# A nanobody against a Sel1 repeat protein

Let's begin with a phenylalanine. It sits on a helix of our target, a bacterial Sel1 repeat family protein, and offers its ring to a nanobody's loops and framework. Nearby lie an asparagine, a tyrosine, a tryptophan and a cluster of histidines.

Here is the target: MNFEEFKTSLSLQRPPENISAYLKALWFAGKDDWESSHHTAQDIHDKSGSWIHAYLHREEGDTFNANYWYNKAARRMPGYSVQQEWEEIVKELLDTGC

And here is the starting nanobody: EVQLVESGGGLVQPGGSLTLSCAASGFTGTIDAMAWYRQAPGKKRELVAGINRGGGTKYMDSVKGRFTISRDNAKNSVYLQMNSLRAEDTAVYYCAARLSDSYYDFYWGQGTLVTVSS

Here is the predicted structure of the unmutated complex.
Amino acid sequence: MNFEEFKTSLSLQRPPENISAYLKALWFAGKDDWESSHHTAQDIHDKSGSWIHAYLHREEGDTFNANYWYNKAARRMPGYSVQQEWEEIVKELLDTGC
Amino acid sequence: EVQLVESGGGLVQPGGSLTLSCAASGFTGTIDAMAWYRQAPGKKRELVAGINRGGGTKYMDSVKGRFTISRDNAKNSVYLQMNSLRAEDTAVYYCAARLSDSYYDFYWGQGTLVTVSS
């Protein structure tokens, strides 16, 4: 699945069945379903899960909480938009086969 | 179970002061960060002030210079001294705590109401 196919899948009612939990979290975020995205991301206990988690708190405007998760992901909070970060995470996950 | 108990809310006139207190109990590890959030009617919950274990603090812009957060690590307690209160500070204030090295977000108290009205 490439990035354009992933974006097109946001028109579906449910996430594609053949994608990782990482991509499911980003799919829910792309649907503006913060609760489902957050629930999925918090169960992923690695740097990629922490990055998604950080993004979600930044997107909701809680930079205090977001900074904890960026540190856990070994990253810094970006200076660019939340939409650009969503795309970056999705592209990186697709490129690594996650 | 981790439990957070807030106290100190109430009705106060504009320009007045209140101190909020929160004690955490029932945890099996070290508390990394404690914070106060608030939610006014029709608004999203927002950070008021946060304090990490090392004493570093963060404040929302509208409360800087008026509010002071502090913590007592021995009692696992956090305090919010609120001075020069304004009508816009009226909200339910929630205590929050996060365990060190956790993959989970904050534990939350039930909240304490602060009303600033003449």

Positions run sequentially along each chain, without antibody numbering. Every structure here is predicted, and every effect comes from comparing computed interfaces rather than from measurement.

At the outset, the binder's A33, L47, K58 and F106 surround that phenylalanine, target F64, while framework Y37 hydrogen bonds to target D62. CDR3 covers much of the remaining site. Each variant is made from, and judged against, the best design so far, which I'll call the parent sequence.

## CDR3 and its neighbouring loops

We start with D to N at position 105, in CDR3, and the variant scores far below the parent sequence. The aspartate hydrogen bonds to target H38, H53, H57, N65 and W69; with asparagine, the nanobody cannot be placed reliably. Their shapes are nearly identical, so these donors probably favor a charged carboxylate.

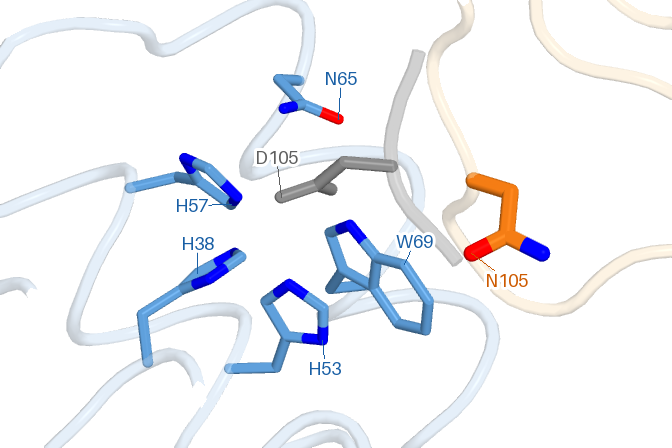
D to N at position 105 on the parent pose, with the old side chain gray, the new one orange, and target H38, H53, H57, N65 and W69 blue. Each close-up shows one of several predicted models, with close polar atoms joined by dashes; the text follows the consensus of the predictions, so the two can differ.

Next come G to R at position 50 in CDR2 and, in CDR3, R to K at 98, L to I at 99 and S to Y at 102. Together they are expected to hurt badly. In the parent sequence, R98 hydrogen bonds to target N65 and leans on target Y68, with which binder S102 makes a backbone hydrogen bond. The variant has no dependable pose, and we cannot single out a culprit.

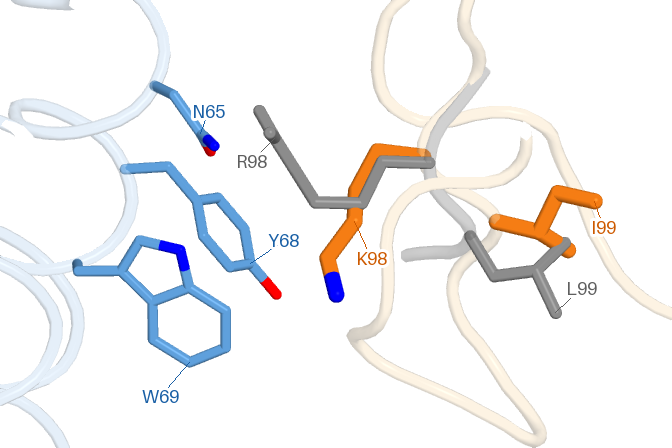
R to K at position 98 and L to I at 99, overlaid on the parent pose beside target N65, Y68 and W69.

Another variant combines N to K at position 52, G to S at 56, R to M at 98 and L to I at 99. It is predicted to bind far worse. The CDR2 positions, 52 and 56, have no consistent contacts to lose. Methionine lacks arginine's donors for target N65, but with several substitutions and an uncertain pose, that is only a suspicion.

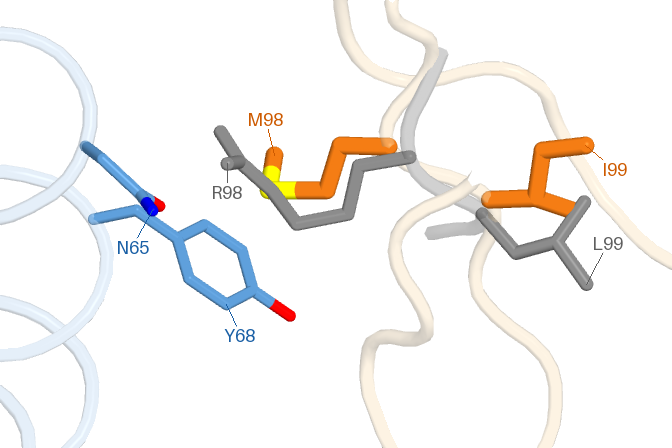
R to M at position 98 and L to I at 99, overlaid on the parent pose with target N65 and Y68.

In CDR1, D to F at position 32 scores far below the parent sequence. The aspartate only grazes target Y68, and the variant's placement is unresolved, so the contacts leave this result unexplained.

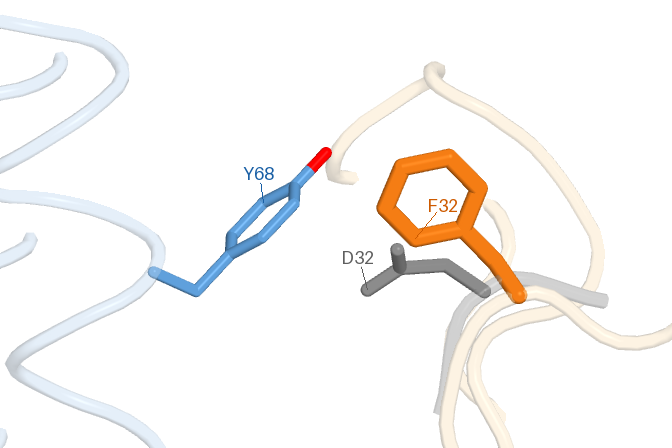
D to F at position 32, set onto the parent pose next to target Y68.

Now take R to H at position 98. It is predicted to bind better, and becomes the parent sequence. Histidine keeps the hydrogen bond to target N65 and the packing against Y68, and adds packing against W69. A compact, polar ring plausibly suits this aromatic corner.

Elsewhere, binder D32 and K58 gain hydrogen bonds to target Y68 and T63 respectively, and binder A35 meets target F64. Binder S102 loses its backbone bond with target Y68, and binder D105 its bond to target H53.

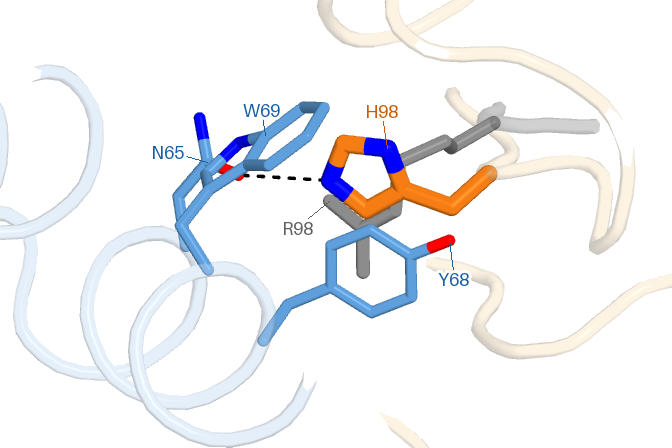
R to H at position 98, with target N65, Y68 and W69.

## The histidine cluster and the edge of target F64

D to H at position 105 is expected to hurt severely. The aspartate now hydrogen bonds to target H38, H57, N65 and W69, whereas histidine yields no trustworthy complex. A larger, mostly neutral ring seems a poor substitute for a small anion.

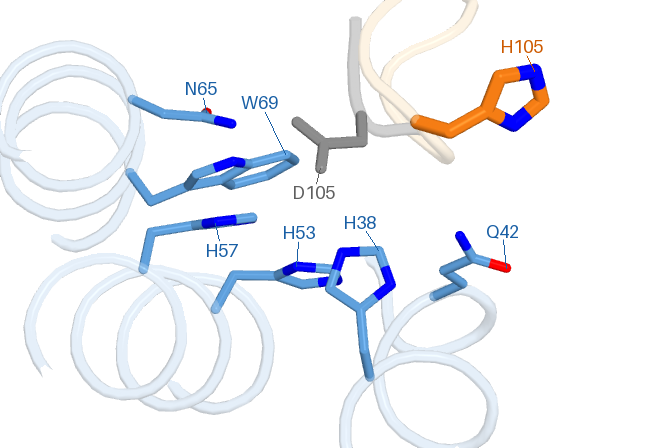
D to H at position 105, among target H38, Q42, H53, H57, N65 and W69.

With G to V at position 50, the variant scores far below the parent sequence. Glycine just brushes target F64, and valine leaves the pose in doubt. Perhaps having no side chain here leaves room for the target's ring.

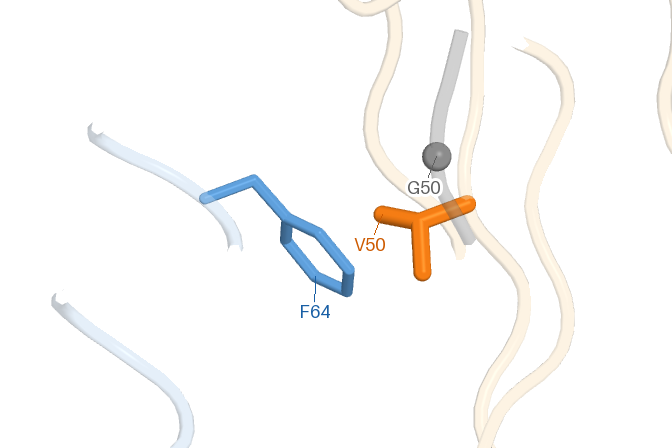
G to V at position 50, beside target F64.

What about D to E at position 105? Predicted binding is much worse, and no reliable arrangement replaces the aspartate's hydrogen bonds. Glutamate keeps the charge but adds a methylene, suggesting that reach matters as well as charge.

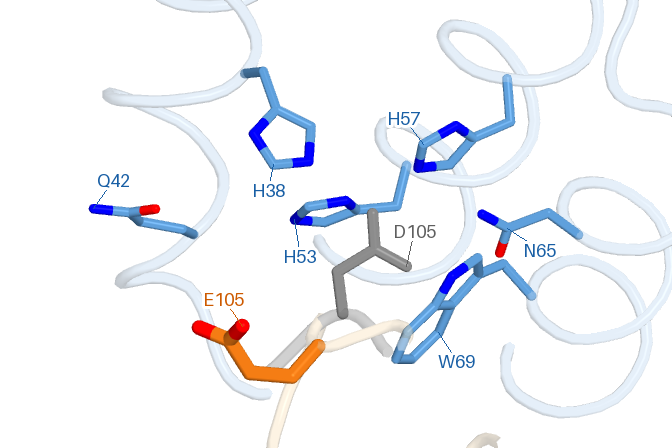
D to E at position 105, with target H38, Q42, H53, H57, N65 and W69.

## Along target N65, Y68 and W69

Consider N to S at position 52, H to R at 98, S to T at 102 and Y to L at 103. This combination scores far below the parent sequence, with no convincing pose. It removes the tyrosine lying against target H45, D46 and K72 and restores the less favored arginine. Either could contribute, as could the other substitutions.

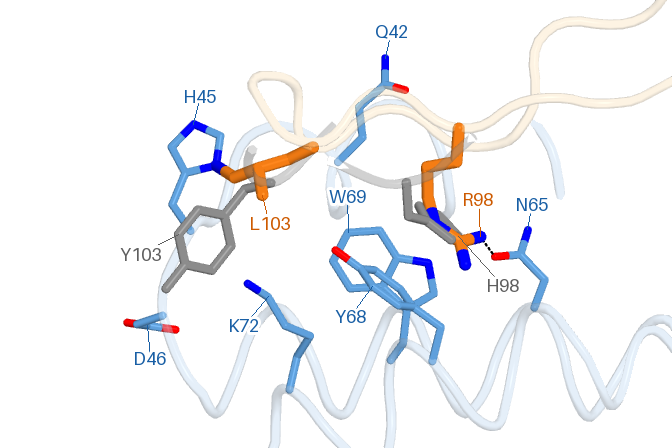
Y to L at position 103 and H to R at 98, with target residues including H45, D46, N65, Y68 and K72.

On its own, H to M at position 98 is predicted to bind far worse. Methionine still rests against target Y68 and W69, but the hydrogen bond to target N65 disappears. Binder D105 also loses its bond to that asparagine and its packing against target H53. Packing alone is apparently insufficient.

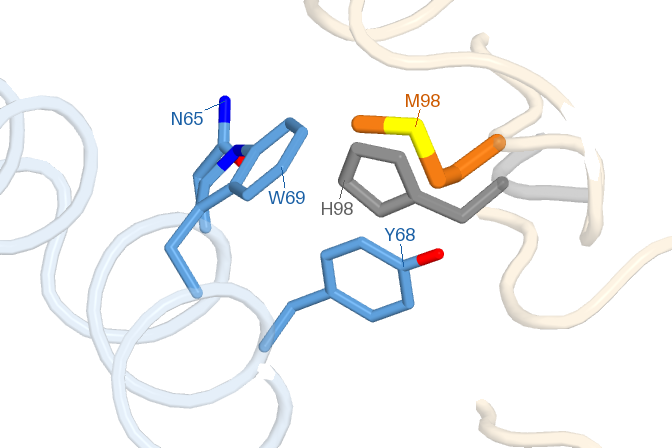
H to M at position 98, near target N65, Y68 and W69.

H to Q at position 98 is expected to hurt greatly. Glutamine retains the bond to target N65 and the contact with Y68, but loses W69. The pose moves, and binder D105 gives up packing against target H38 and its bond to target N65. So the hydrogen bond alone seems insufficient too.

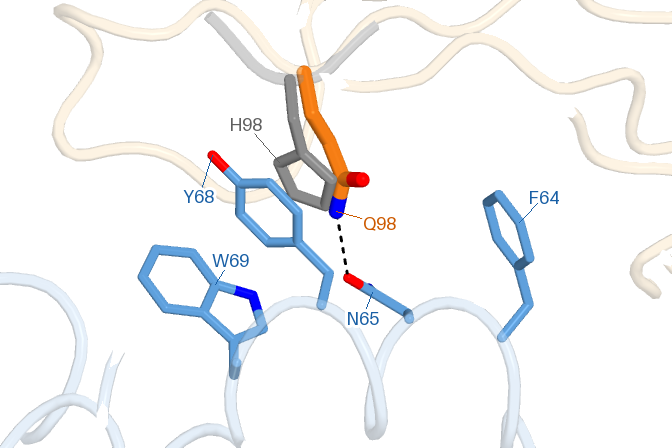
H to Q at position 98, with target F64, N65, Y68 and W69.

Try H to L at position 98, and the variant scores far below the parent sequence. Its placement is uncertain, but leucine offers neither a flat ring for the target's aromatics nor a polar group for target N65.

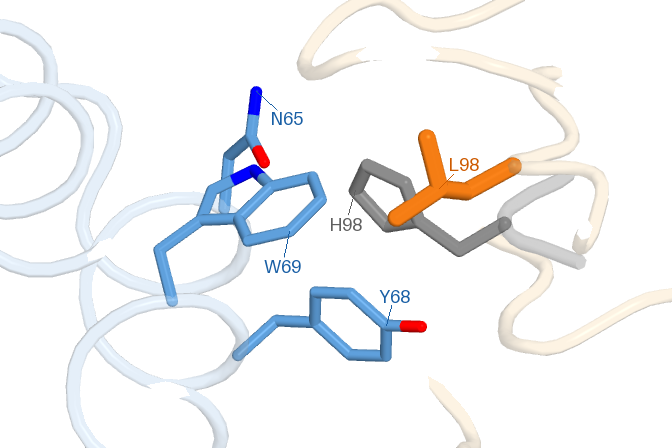
H to L at position 98, alongside target N65, Y68 and W69.

## Around target F64 and N65

F to S at position 106, in CDR3, is predicted to bind much worse. The phenylalanine lies against target F64 and N65, and serine produces no settled complex. It is probably too small to cover that surface.

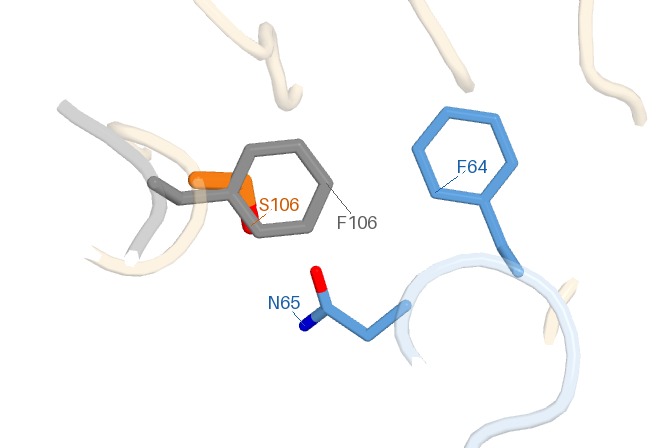
F to S at position 106, with target F64 and N65.

In CDR1, A to L at position 35 is expected to hurt considerably. Alanine sits against target F64, while the leucine variant cannot be positioned with confidence. As at position 50, extra bulk may crowd the ring.

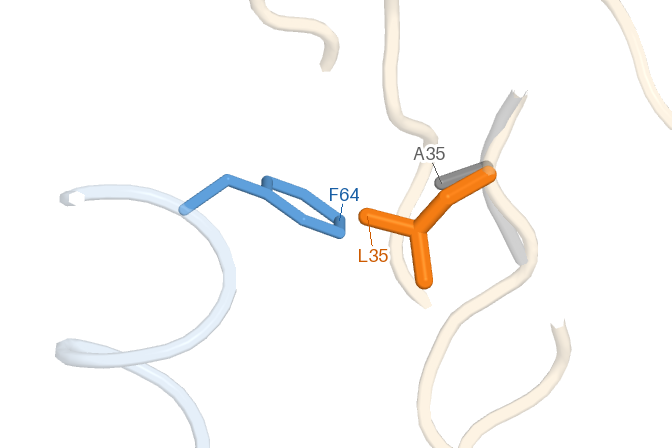
A to L at position 35, superimposed on the parent pose by target F64.

H to W at position 98 scores far below the parent sequence. No credible pose emerges to replace histidine's contacts with target N65, Y68 and W69. Tryptophan is aromatic and can donate a hydrogen bond, so size or geometry is the likely obstacle.

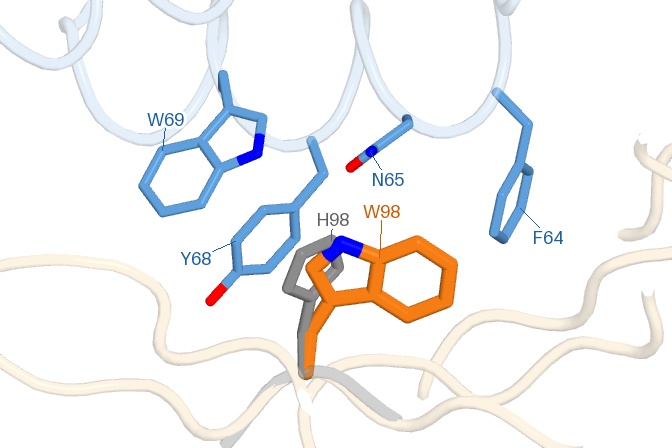
H to W at position 98, placed on the parent pose with target F64, N65, Y68 and W69.

## The CDR3 rim and target K72

S to D at position 102 is expected to help, and we carry it forward. Both side chains only skim target W69 and K72, so direct contacts don't explain the gain. Longer-range attraction to the lysine is one possibility.

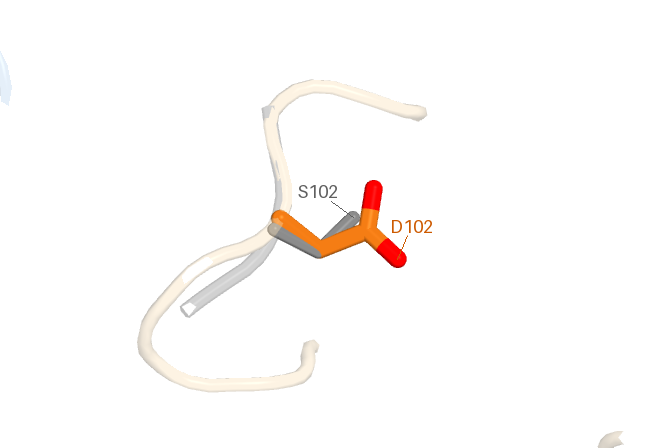
S to D at position 102, with no target residue near enough to draw.

Now combine D to E at position 32, G to S at 56, Y to Q at 104 and F to Y at 106. This variant scores above the parent sequence, and all its substitutions stay. Binder E32 keeps the packing against target Y68 without the hydrogen bond, and position 56 still makes no lasting contact. Binder Q104 trades tyrosine's packing against target Q42 for glancing contact with H45 and W69. Binder Y106 rests on target N65, but no longer on F64.

Meanwhile, binder D102 gains backbone hydrogen bonds with target Y68 and K72. Binder D105 regains its bond to target H53, while losing its contacts with target H38 and a backbone bond with Q42. The loop may be settling more favorably, though no single substitution can take the credit.

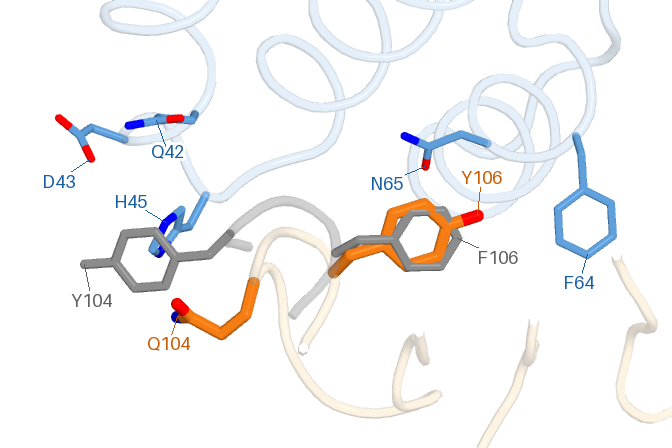
F to Y at position 106 and Y to Q at 104, with target Q42, D43, H45, F64 and N65.

## The whole interface

That variant is our best overall, and it is predicted to bind far better than the start. It carries E32, S56, H98, D102, Q104 and Y106.

Here is its sequence: EVQLVESGGGLVQPGGSLTLSCAASGFTGTIEAMAWYRQAPGKKRELVAGINRGGSTKYMDSVKGRFTISRDNAKNSVYLQMNSLRAEDTAVYYCAAHLSDDYQDYYWGQGTLVTVSS

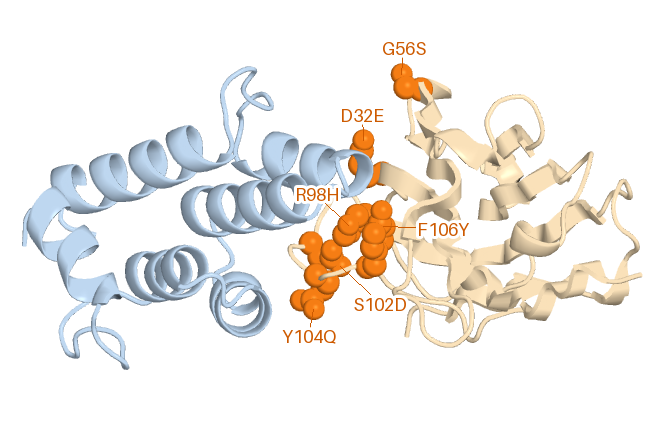
The final complex, with the target pale blue, the binder pale orange, and side chains that differ from the start as orange spheres.

So what does this target want? The predictions favor histidine at binder position 98, apparently because it both hydrogen bonds to target N65 and packs against Y68 and W69. At 105 they favor aspartate facing the histidine cluster, although its partners vary, and at 102 they prefer aspartate to serine.

Around target F64, they favor small binder residues, glycine at 50 and alanine at 35, with A33, L47 and K58 completing the packing and Y37 holding target D62. The best design also keeps aromatic rings at 103 and 106 and an acid at 32, though the evidence for 103 comes only from a combined variant.

The things to avoid, on these predictions, are added bulk at 35 or 50, phenylalanine at 32, a tiny side chain at 106, altered length or charge at 105, and replacements at 98 that supply only part of histidine's shape and chemistry.